Q: A tryptophan sits on a helix of the flagellar protein FliT from Poribacteria bacterium, at the site a nanobody is designed to cover. Here are the starting sequences.

Target: MPFTHFWIMQLLTPQSDRAPVRIEGSSDAERYRNTLNRWKAASESQITALEAADWDAFGEAMTYKDEVLVAWGREGIEVATLEKAADAATRGEWAALVEAIGELDAKAADIIQRVMAELRGSLRQFEFERRVMRSYQSLPEQVTPSYHDKKY

Nanobody: EVQLVESGGGLVQPGGSLRLSCAASGVTSNIILMGWFRQAPGKGREFVATHSNRPGLERTNYADSVKGRFTISRDNAGNSVYLQMNSLRAEDTAVYYCLFLELGRVGSPLFVQYWGQGTQVTVSS

Co-folded model of the target and the binder:
Amino acid sequence: MPFTHFWIMQLLTPQSDRAPVRIEGSSDAERYRNTLNRWKAASESQITALEAADWDAFGEAMTYKDEVLVAWGREGIEVATLEKAADAATRGEWAALVEAIGELDAKAADIIQRVMAELRGSLRQFEFERRVMRSYQSLPEQVTPSYHDKKY
Amino acid sequence: EVQLVESGGGLVQPGGSLRLSCAASGVTSNIILMGWFRQAPGKGREFVATHSNRPGLERTNYADSVKGRFTISRDNAGNSVYLQMNSLRAEDTAVYYCLFLELGRVGSPLFVQYWGQGTQVTVSS
């Protein structure tokens, strides 16, 4: 599925031409899978943006994540019901996506902390705090903290 | 378990106002979006309003049919969401449901939705 390619093309489109975020899929299970993939791709773009010191691209991906949340809220999909109906292979696929997202977001958190430490006392620190830290600090802790605390 | 209780519905004349409340219990720090939906008799569920529960990146969204008349808000603790409904019209008659959206943790589903049981709003002369 070229879901990552489609998402990247949306980010490269000028803001005034970008289509509103919609949850795509022929079934609720497919919509959930596609939404997990969109979130994962956004997390991957954020890591790329941080590594390139492209704070604008980071902020755009954060705005996109917020739009995904709003669109998901409109769908009224009960994930617990989906999991009861799904076979083990499908539930395993979803769990792997959630875990990958958690790892990506933990990696982004580590990069942000290192960039903060390296920029301390510089004029660049102001721009990083405005574009990255404020939007990042507003994210709730996602699938990340339990990942490091889990044993076996 | 998160449980949501709506209140504030009732019978009101056209042009009147109502304030809906939704109180949550069992809420975790992972609730990231709150909202209101409504369902009129014989119709499907309709989006009304959402509020992103993230300091510094807070956003509200409204259906076009309610924009300028309805205002969504929340308390500082994030355990309650409100809908101020002004200039009510007969077409606003519906059961109103609140929504809380949770981002899950590792080993749990992501994007979990919690719904209330609904509160009736009737706009009639």
């Amino acid at each position: 599925m070229p879901f990552t390619h489609f998402w990247i093309m949306q980010l490269l489109t000028p803001q005034s031409d970008r289509a509103p975020v919609r949850i795509e899929g022929s079934s609720d299970a497919e919509r959930y899978r596609n939404t997990l993939n969109r979130w994962k791709a956004a997390s991957e773009s954020q890591i790329t943006a941080l590594e390139a010191a492209d704070w604008d691209a980071f902020g755009e991906a954060m705005t996109y994540k917020d739009e995904v949340l709003v669109a998901w809220g409109r769908e009224g999909i009960e994930v617990a019901t989906l999991e009861k109906a799904a076979d083990a292979a499908t539930r395993g696929e979803w769990a792997a996506l959630v875990e990958a997202i958690g790892e990506l977001d933990a990696k982004a958190a580590d990069i942000i902390q290192r960039v903060m430490a390296e920029l301390r006392g510089s004029l660049r620190q102001f721009e990083f705090e405005r574009r990255v830290m404020r939007s990042y600090q507003s994210l709730p802790e996602q699938v990340t903290p339990s990942y490091h605390d889990k044993k076996y | 378990e998160v449980q949501l209780v709506e209140s504030g519905g009732g019978l009101v004349q056209p042009g009147g106002s109502l304030r809906l409340s939704c109180a949550a219990s069992g809420v975790t720090s992972n609730i990231i979006l709150m909202g209101w939906f409504r369902q009129a008799p014989g119709k499907g569920r309709e989006f009304v309003a959402t509020h992103s529960n993230r300091p510094g990146l807070e956003r509200t969204n409204y259906a076009d049919s309610v924009k300028g008349r309805f205002t969504i808000s929340r308390d500082n603790a994030g355990n309650s969401v409100y809908l101020q409904m002004n200039s009510l019209r007969a077409e606003d008659t519906a059961v109103y449901y609140c929504l809380f959206l949770e981002l899950g943790r590792v080993g749990s589903p992501l994007f979990v939705q919690y719904w209330g049981q609904g509160t009736q709003v009737t706009v009639s002369s």

How does this binder meet the site?

A: All structures and effects on binding described here are computed, and none is measured at the bench. Numbering runs sequentially along each chain, without an antibody scheme. The tryptophan is the target's W39. The binder's CDR3 lies against it and the nearby L36, L69 and W72, while CDR2 reaches the target's acidic D66 and E67. Each candidate edits the binder and is compared with the running best, initially this design.

Q: What happens with R59→N in CDR2, plus P109→E and F111→M in CDR3?

A: Computed binding goes down, and the starting design stays. Before the edits, R59 forms salt bridges with the target's D66 and E67, P109 rests on its V79 and E83, and F111 nestles among its Y32, T35, L36, W39, L69 and W72. The candidate has no reliable pose. Lost charge pairing, repulsion from E83 or poorer packing could each contribute.

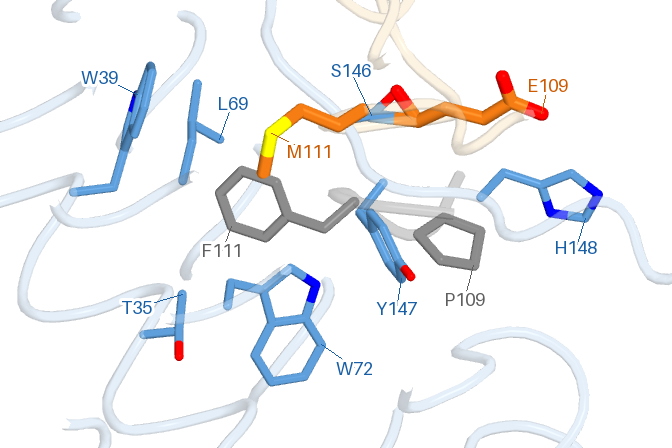
F111→M and P109→E near the target's W39, L69 and W72, with old side chains gray, new ones orange and target residues blue. Only one of the repeated predictions is pictured each time, with dashes for its possible hydrogen bonds; only those that persist from model to model count as bonds in the text.

Q: And N30→R with L33→G, both in CDR1?

A: The pair is expected to reduce affinity and is dropped. N30 only grazes the target's E141, whereas L33 leans on its L69 and V70. Glycine removes that hydrophobic side chain and may loosen the loop, but with no trustworthy pose the cause stays open.

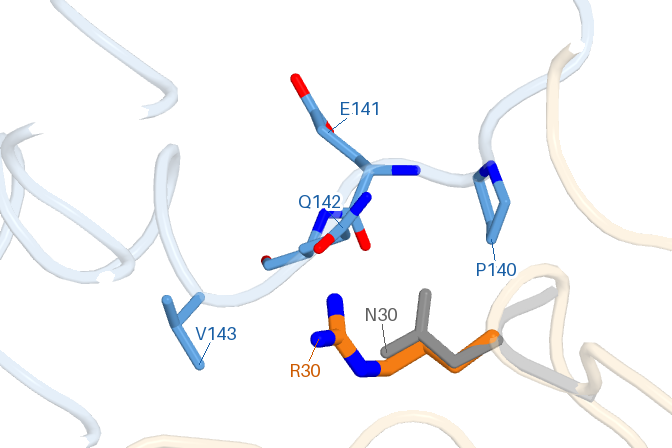
N30→R laid onto the earlier design's pose, beside the target's P140, E141 and Q142.

Q: What about L33→I with L103→F in CDR3?

A: These are predicted to destabilize the complex, so neither is kept. The leucines touch the target's L69 and V70, and its W39, respectively. Both replacements remain hydrophobic, so altered shape may matter, though no dependable pose emerges to show how.

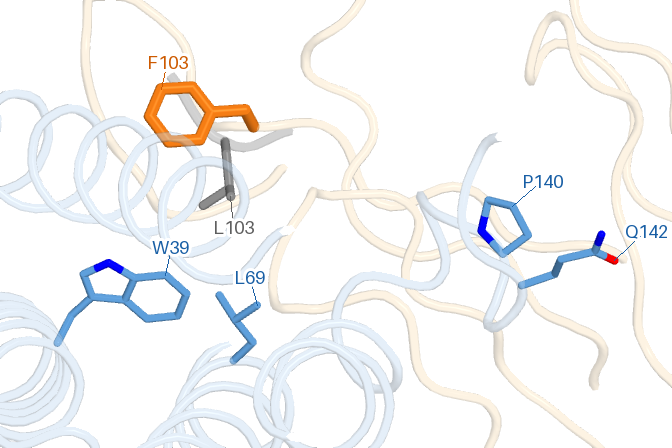
L103→F near the target's W39, L69 and P140.

Q: How do L33→P and F111→H fare?

A: Computed binding goes down, leaving the starting design in place. The new pose is uncertain. Proline constrains the backbone where L33 meets the target's L69, and histidine puts a polar ring in the largely hydrophobic pocket around F111. Either could be unwelcome.

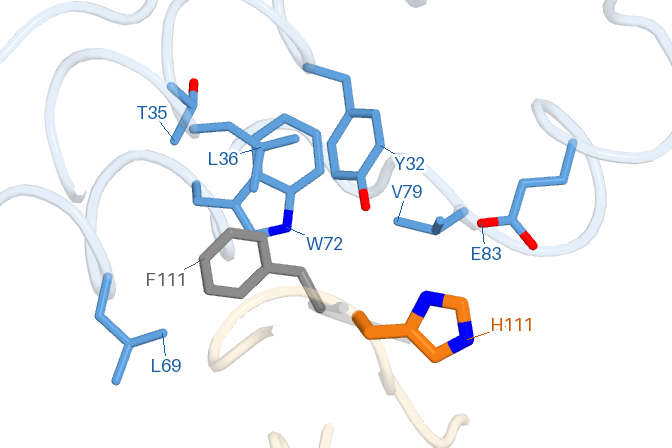
F111→H among the target's Y32, L36, L69 and W72.

Q: What do R54→Y in CDR2 and Q113→N in CDR3 do?

A: They are expected to enhance affinity, and this candidate becomes the running best. The pose shifts. R54 touches the target's S138, but Y54 lies against its W39, M62 and K65 and hydrogen-bonds to its D105. N113 gives up glutamine's hydrogen bond to the target's W72 backbone and only brushes that region.

The binder's P55 and L57 also gain packing, on the target's A109 and on its F58 and I112 respectively, while some contacts with its V70, G73 and R74 disappear. Seating CDR2 on a hydrophobic surface plausibly helps, though neither edit is tested alone.

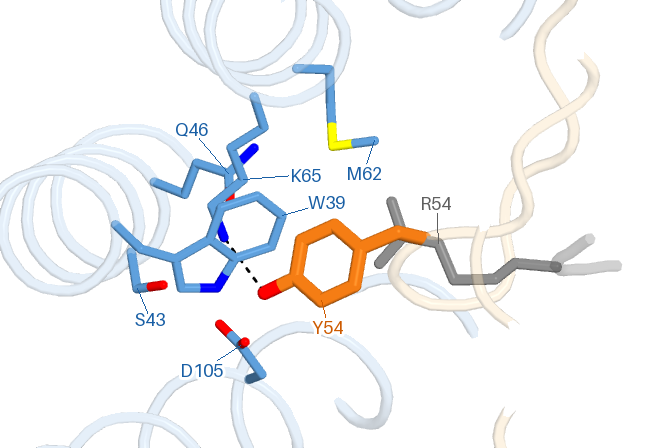
R54→Y with the old binder laid onto the new pose, near the target's W39, M62, K65 and D105.

Q: What follows from Y54→D with R105→L in CDR3?

A: The pair is predicted to destabilize the complex severely and is discarded. No credible pose remains. Aspartate replaces the ring with a negative charge near the target's D105, which could repel it. The binder's R105 only skims the target's V98, but its edit may contribute too.

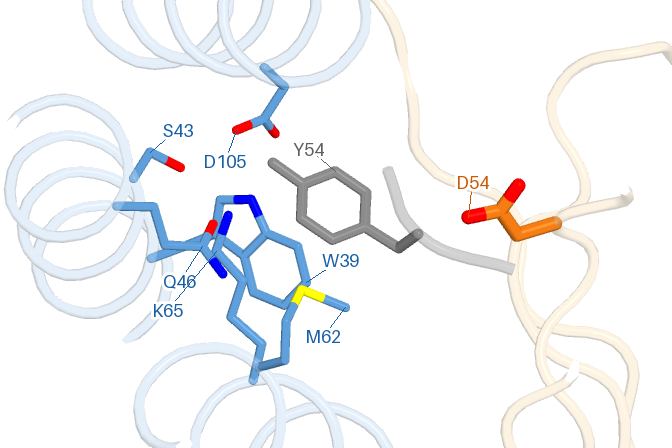
Y54→D laid onto the earlier design's pose, near the target's W39, K65 and D105.

Q: And V106→R with S108→L, both in CDR3?

A: Computed binding goes down sharply, so the running best stands. V106 rests against the target's E99, and S108 is at the edge of its V98. Arginine and leucine might seem to suit those partners, yet the candidate has no reliable pose. The contacts do not explain the loss.

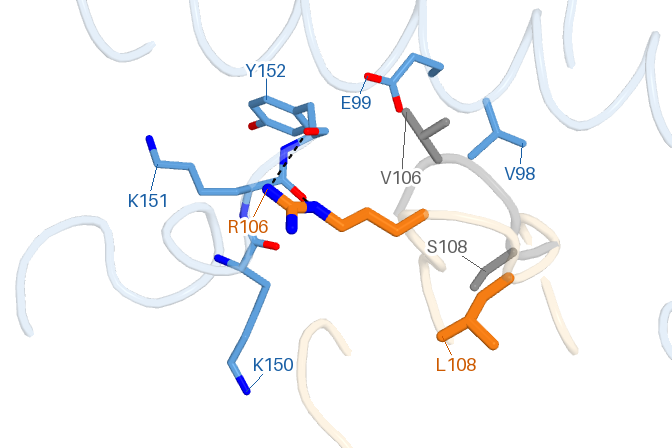
V106→R and S108→L near the target's V98 and E99.

Q: What does F111→L do alone?

A: It is expected to reduce affinity greatly and is not adopted. F111 packs against the target's T35, L36, W39, L69 and W72, and its backbone hydrogen-bonds to W72. With leucine, the pose becomes uncertain. In this version of the loop, the smaller side chain may fill the pocket too poorly.

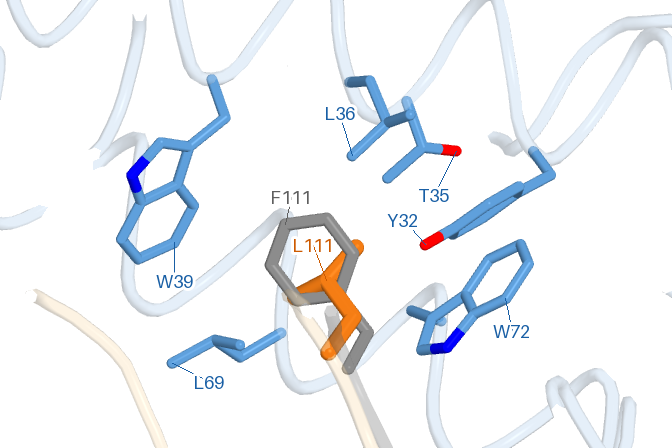
F111→L among the target's L36, W39, L69 and W72.

Q: And F111→L together with S52→K in CDR2?

A: Again computed binding goes down steeply, and both edits are left behind. S52 hydrogen-bonds to the target's D66. Lysine could in principle pair with that acid, but no convincing pose appears. Since F111→L alone already causes a large loss, this says little about lysine.

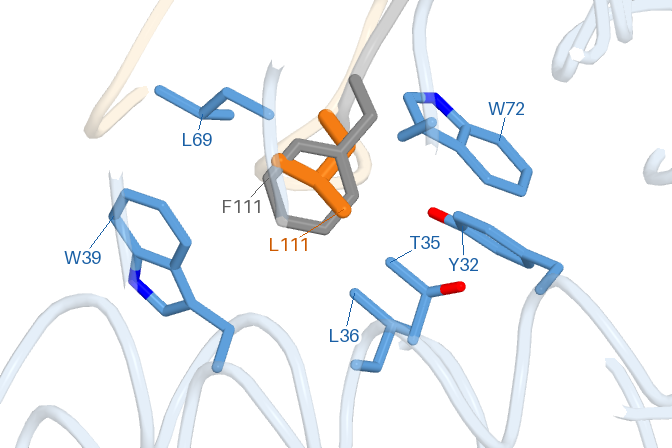
F111→L beside the target's Y32, T35, W39 and W72.

Q: What about P55→Y in CDR2?

A: This is predicted to stabilize the complex greatly, giving a new running best. Proline touches the target's M62, A109 and I112. Tyrosine keeps those, extends to its F58, D105 and A108, and hydrogen-bonds to its Q46, K65 and D105. Nearby, the binder's L57 gains the target's M62, and its E58 and R59 reach the target's R134. The gain belongs to this single edit, probably because the ring fills a hollow between helices that proline only partly occupies.

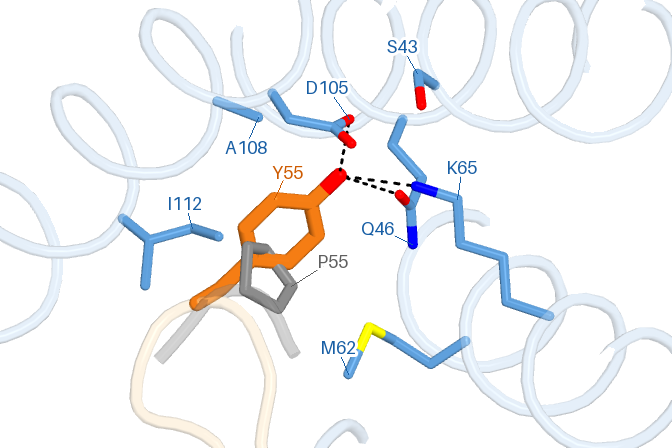
P55→Y among the target's Q46, M62, K65, D105 and I112.

Q: How do L101→I, L110→G and F111→L fare together in CDR3?

A: They are expected to enhance affinity, and all are carried into the running best. The binder's I101 keeps the target's L69 and adds W72. G110 loses leucine's packing on the target's L36, V98 and I101 but retains the backbone hydrogen bond to its Y32. L111 holds the target's T35, L36 and W72 while releasing W39 and L69, which gain contacts from the binder's I32 and Y54 respectively. Hydrogen bonds to the target's R134 are lost.

So the effect of F111→L appears to depend on context. A flexible glycine next door, or the added grip of Y55, may let leucine fit, but no edit can take the credit alone.

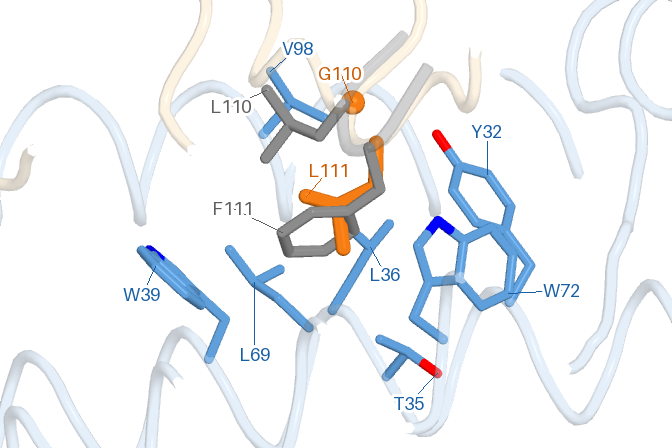
F111→L and L110→G near the target's Y32, L36, W72 and V98.

Q: What does V112→Y in CDR3 do?

A: Computed binding stays about level, and the edit is not kept. Valine hardly reaches the target's V79, while tyrosine packs against it and hydrogen-bonds to its E83. However, the binder's I101, L103 and V106 lose contacts with the target's W72, W39 and E99 respectively, which may cancel the gain.

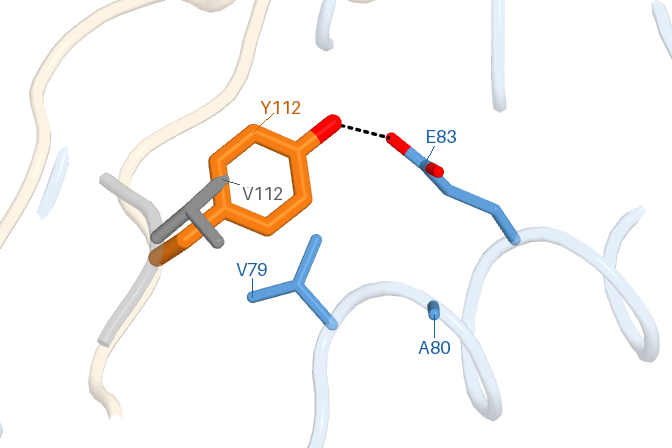
V112→Y beside the target's V79, A80 and E83.

Q: And V112→Y with I32→P in CDR1 and L103→F?

A: Affinity is expected to change little, so the running best stays. P32 covers the target's W39 and L69 as isoleucine does. F103 trades the target's W39 for V98 while keeping its I101, and Y112 packs on its V79. Hydrophobic contact seems to be redistributed without a net benefit.

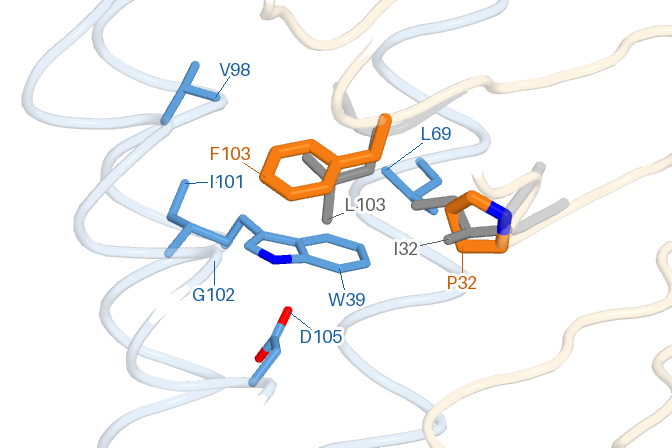
L103→F and I32→P near the target's W39, L69, V98 and I101.

Q: What comes of Y54→F, Y55→F and P109→L?

A: The predicted stability of the complex is about the same, and none is retained. Both rings keep their packing partners, although position 54 loses its hydrogen bonds to the target's D66, and position 55 loses those to its Q46, K65 and D105. L109 touches the target's V79 and E83 as proline does. This suggests that the rings' packing matters more than their hydroxyls.

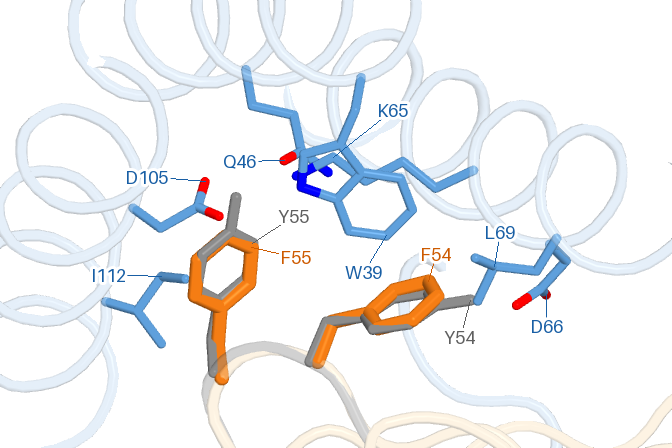
Y55→F and Y54→F among the target's W39, Q46, K65, D66 and D105.

Q: What about I101→P, G104→P and L111→P in CDR3?

A: They are predicted to destabilize the complex markedly and are set aside. P101 keeps the target's L69 but loses W72. P104 reaches its Y32, L36 and V98, where glycine only grazes V98. P111 leaves the pocket for the target's V79 and loses the backbone hydrogen bond to W72. Proline is rigid and lacks a backbone NH, so these edits probably distort the loop. Even the binder's Y54 and Y55 lose some packing.

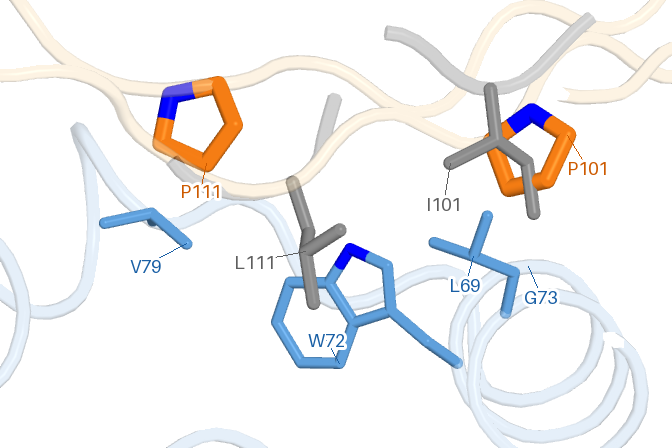
L111→P and I101→P with the old binder laid onto the new pose, near the target's L69, W72 and V79.

Q: How does Y54→F fare with R105→Y and S108→G?

A: Computed binding barely moves, and the running best is unchanged. F54 keeps most of its packing but releases the target's D66. The binder's Y105, unlike arginine, lies against the target's I101 and G102 and hydrogen-bonds to its D105. G108 gives up a faint contact with the target's V98, and the binder's P109 leaves V79 and E83. Gains and losses may balance.

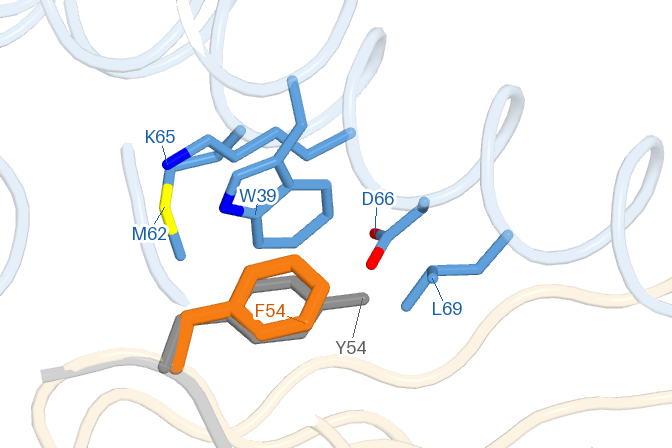
Y54→F beside the target's W39, M62, K65, D66 and L69.

Q: And Y54→V with I101→S and S108→G?

A: These are expected to leave affinity roughly unchanged, and they are not carried forward. The pose shifts. V54 touches only the target's W39, and the binder's S101 and G108 make no lasting contact. The binder's backbone hydrogen bond to the target's Y32 passes from G110 to L111. The contacts do not explain why so much lost packing is tolerated.

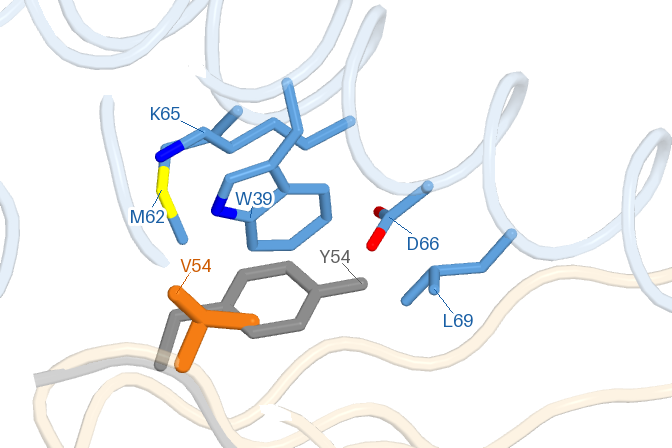
Y54→V near the target's W39, M62, K65, D66 and L69.

Q: Which design is best overall?

A: The one carrying R54→Y, P55→Y, L101→I, L110→G, F111→L and Q113→N. It is expected to enhance affinity greatly over the start, and its interface is predicted with confidence.

Final nanobody: EVQLVESGGGLVQPGGSLRLSCAASGVTSNIILMGWFRQAPGKGREFVATHSNYYGLERTNYADSVKGRFTISRDNAGNSVYLQMNSLRAEDTAVYYCLFIELGRVGSPGLVNYWGQGTQVTVSS

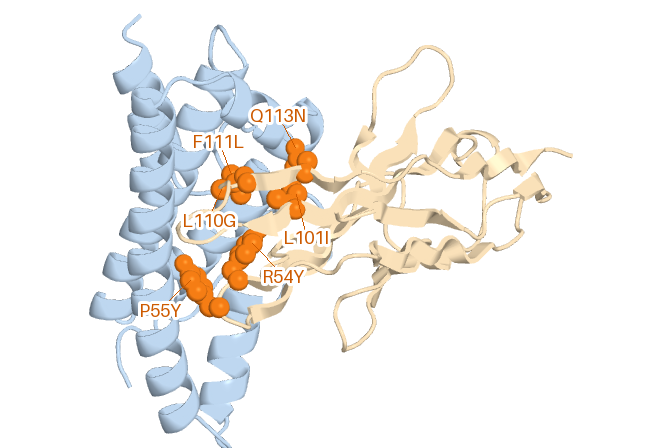
The whole final complex, with the target pale blue, the binder pale orange and side chains that differ from the start as orange spheres.

Q: What does this target want from a binder?

A: The predictions favor an aromatic ring at binder position 55, against the target's F58, M62, A109 and I112, with the hydroxyl apparently optional. They favor an uncharged side chain at 54 against the target's W39, where tyrosine, phenylalanine and valine all serve in the combinations tried. The binder's S52, R59 and N61 supply polar partners for the target's D66, and its I32 and L33 cover the target's L69.

In CDR3, they favor a hydrophobic side chain at 111 against the target's L36 and W72, with backbone hydrogen bonds to its Y32 and W72. Leucine serves there alongside the binder's Y55, I101 and G110, but not in the earlier setting.

The predictions count against combinations that put an acid at 54, several prolines in CDR3, or bulkier residues at both 106 and 108, and against those replacing L33. Extra contacts at 105 or 112 bring no computed gain.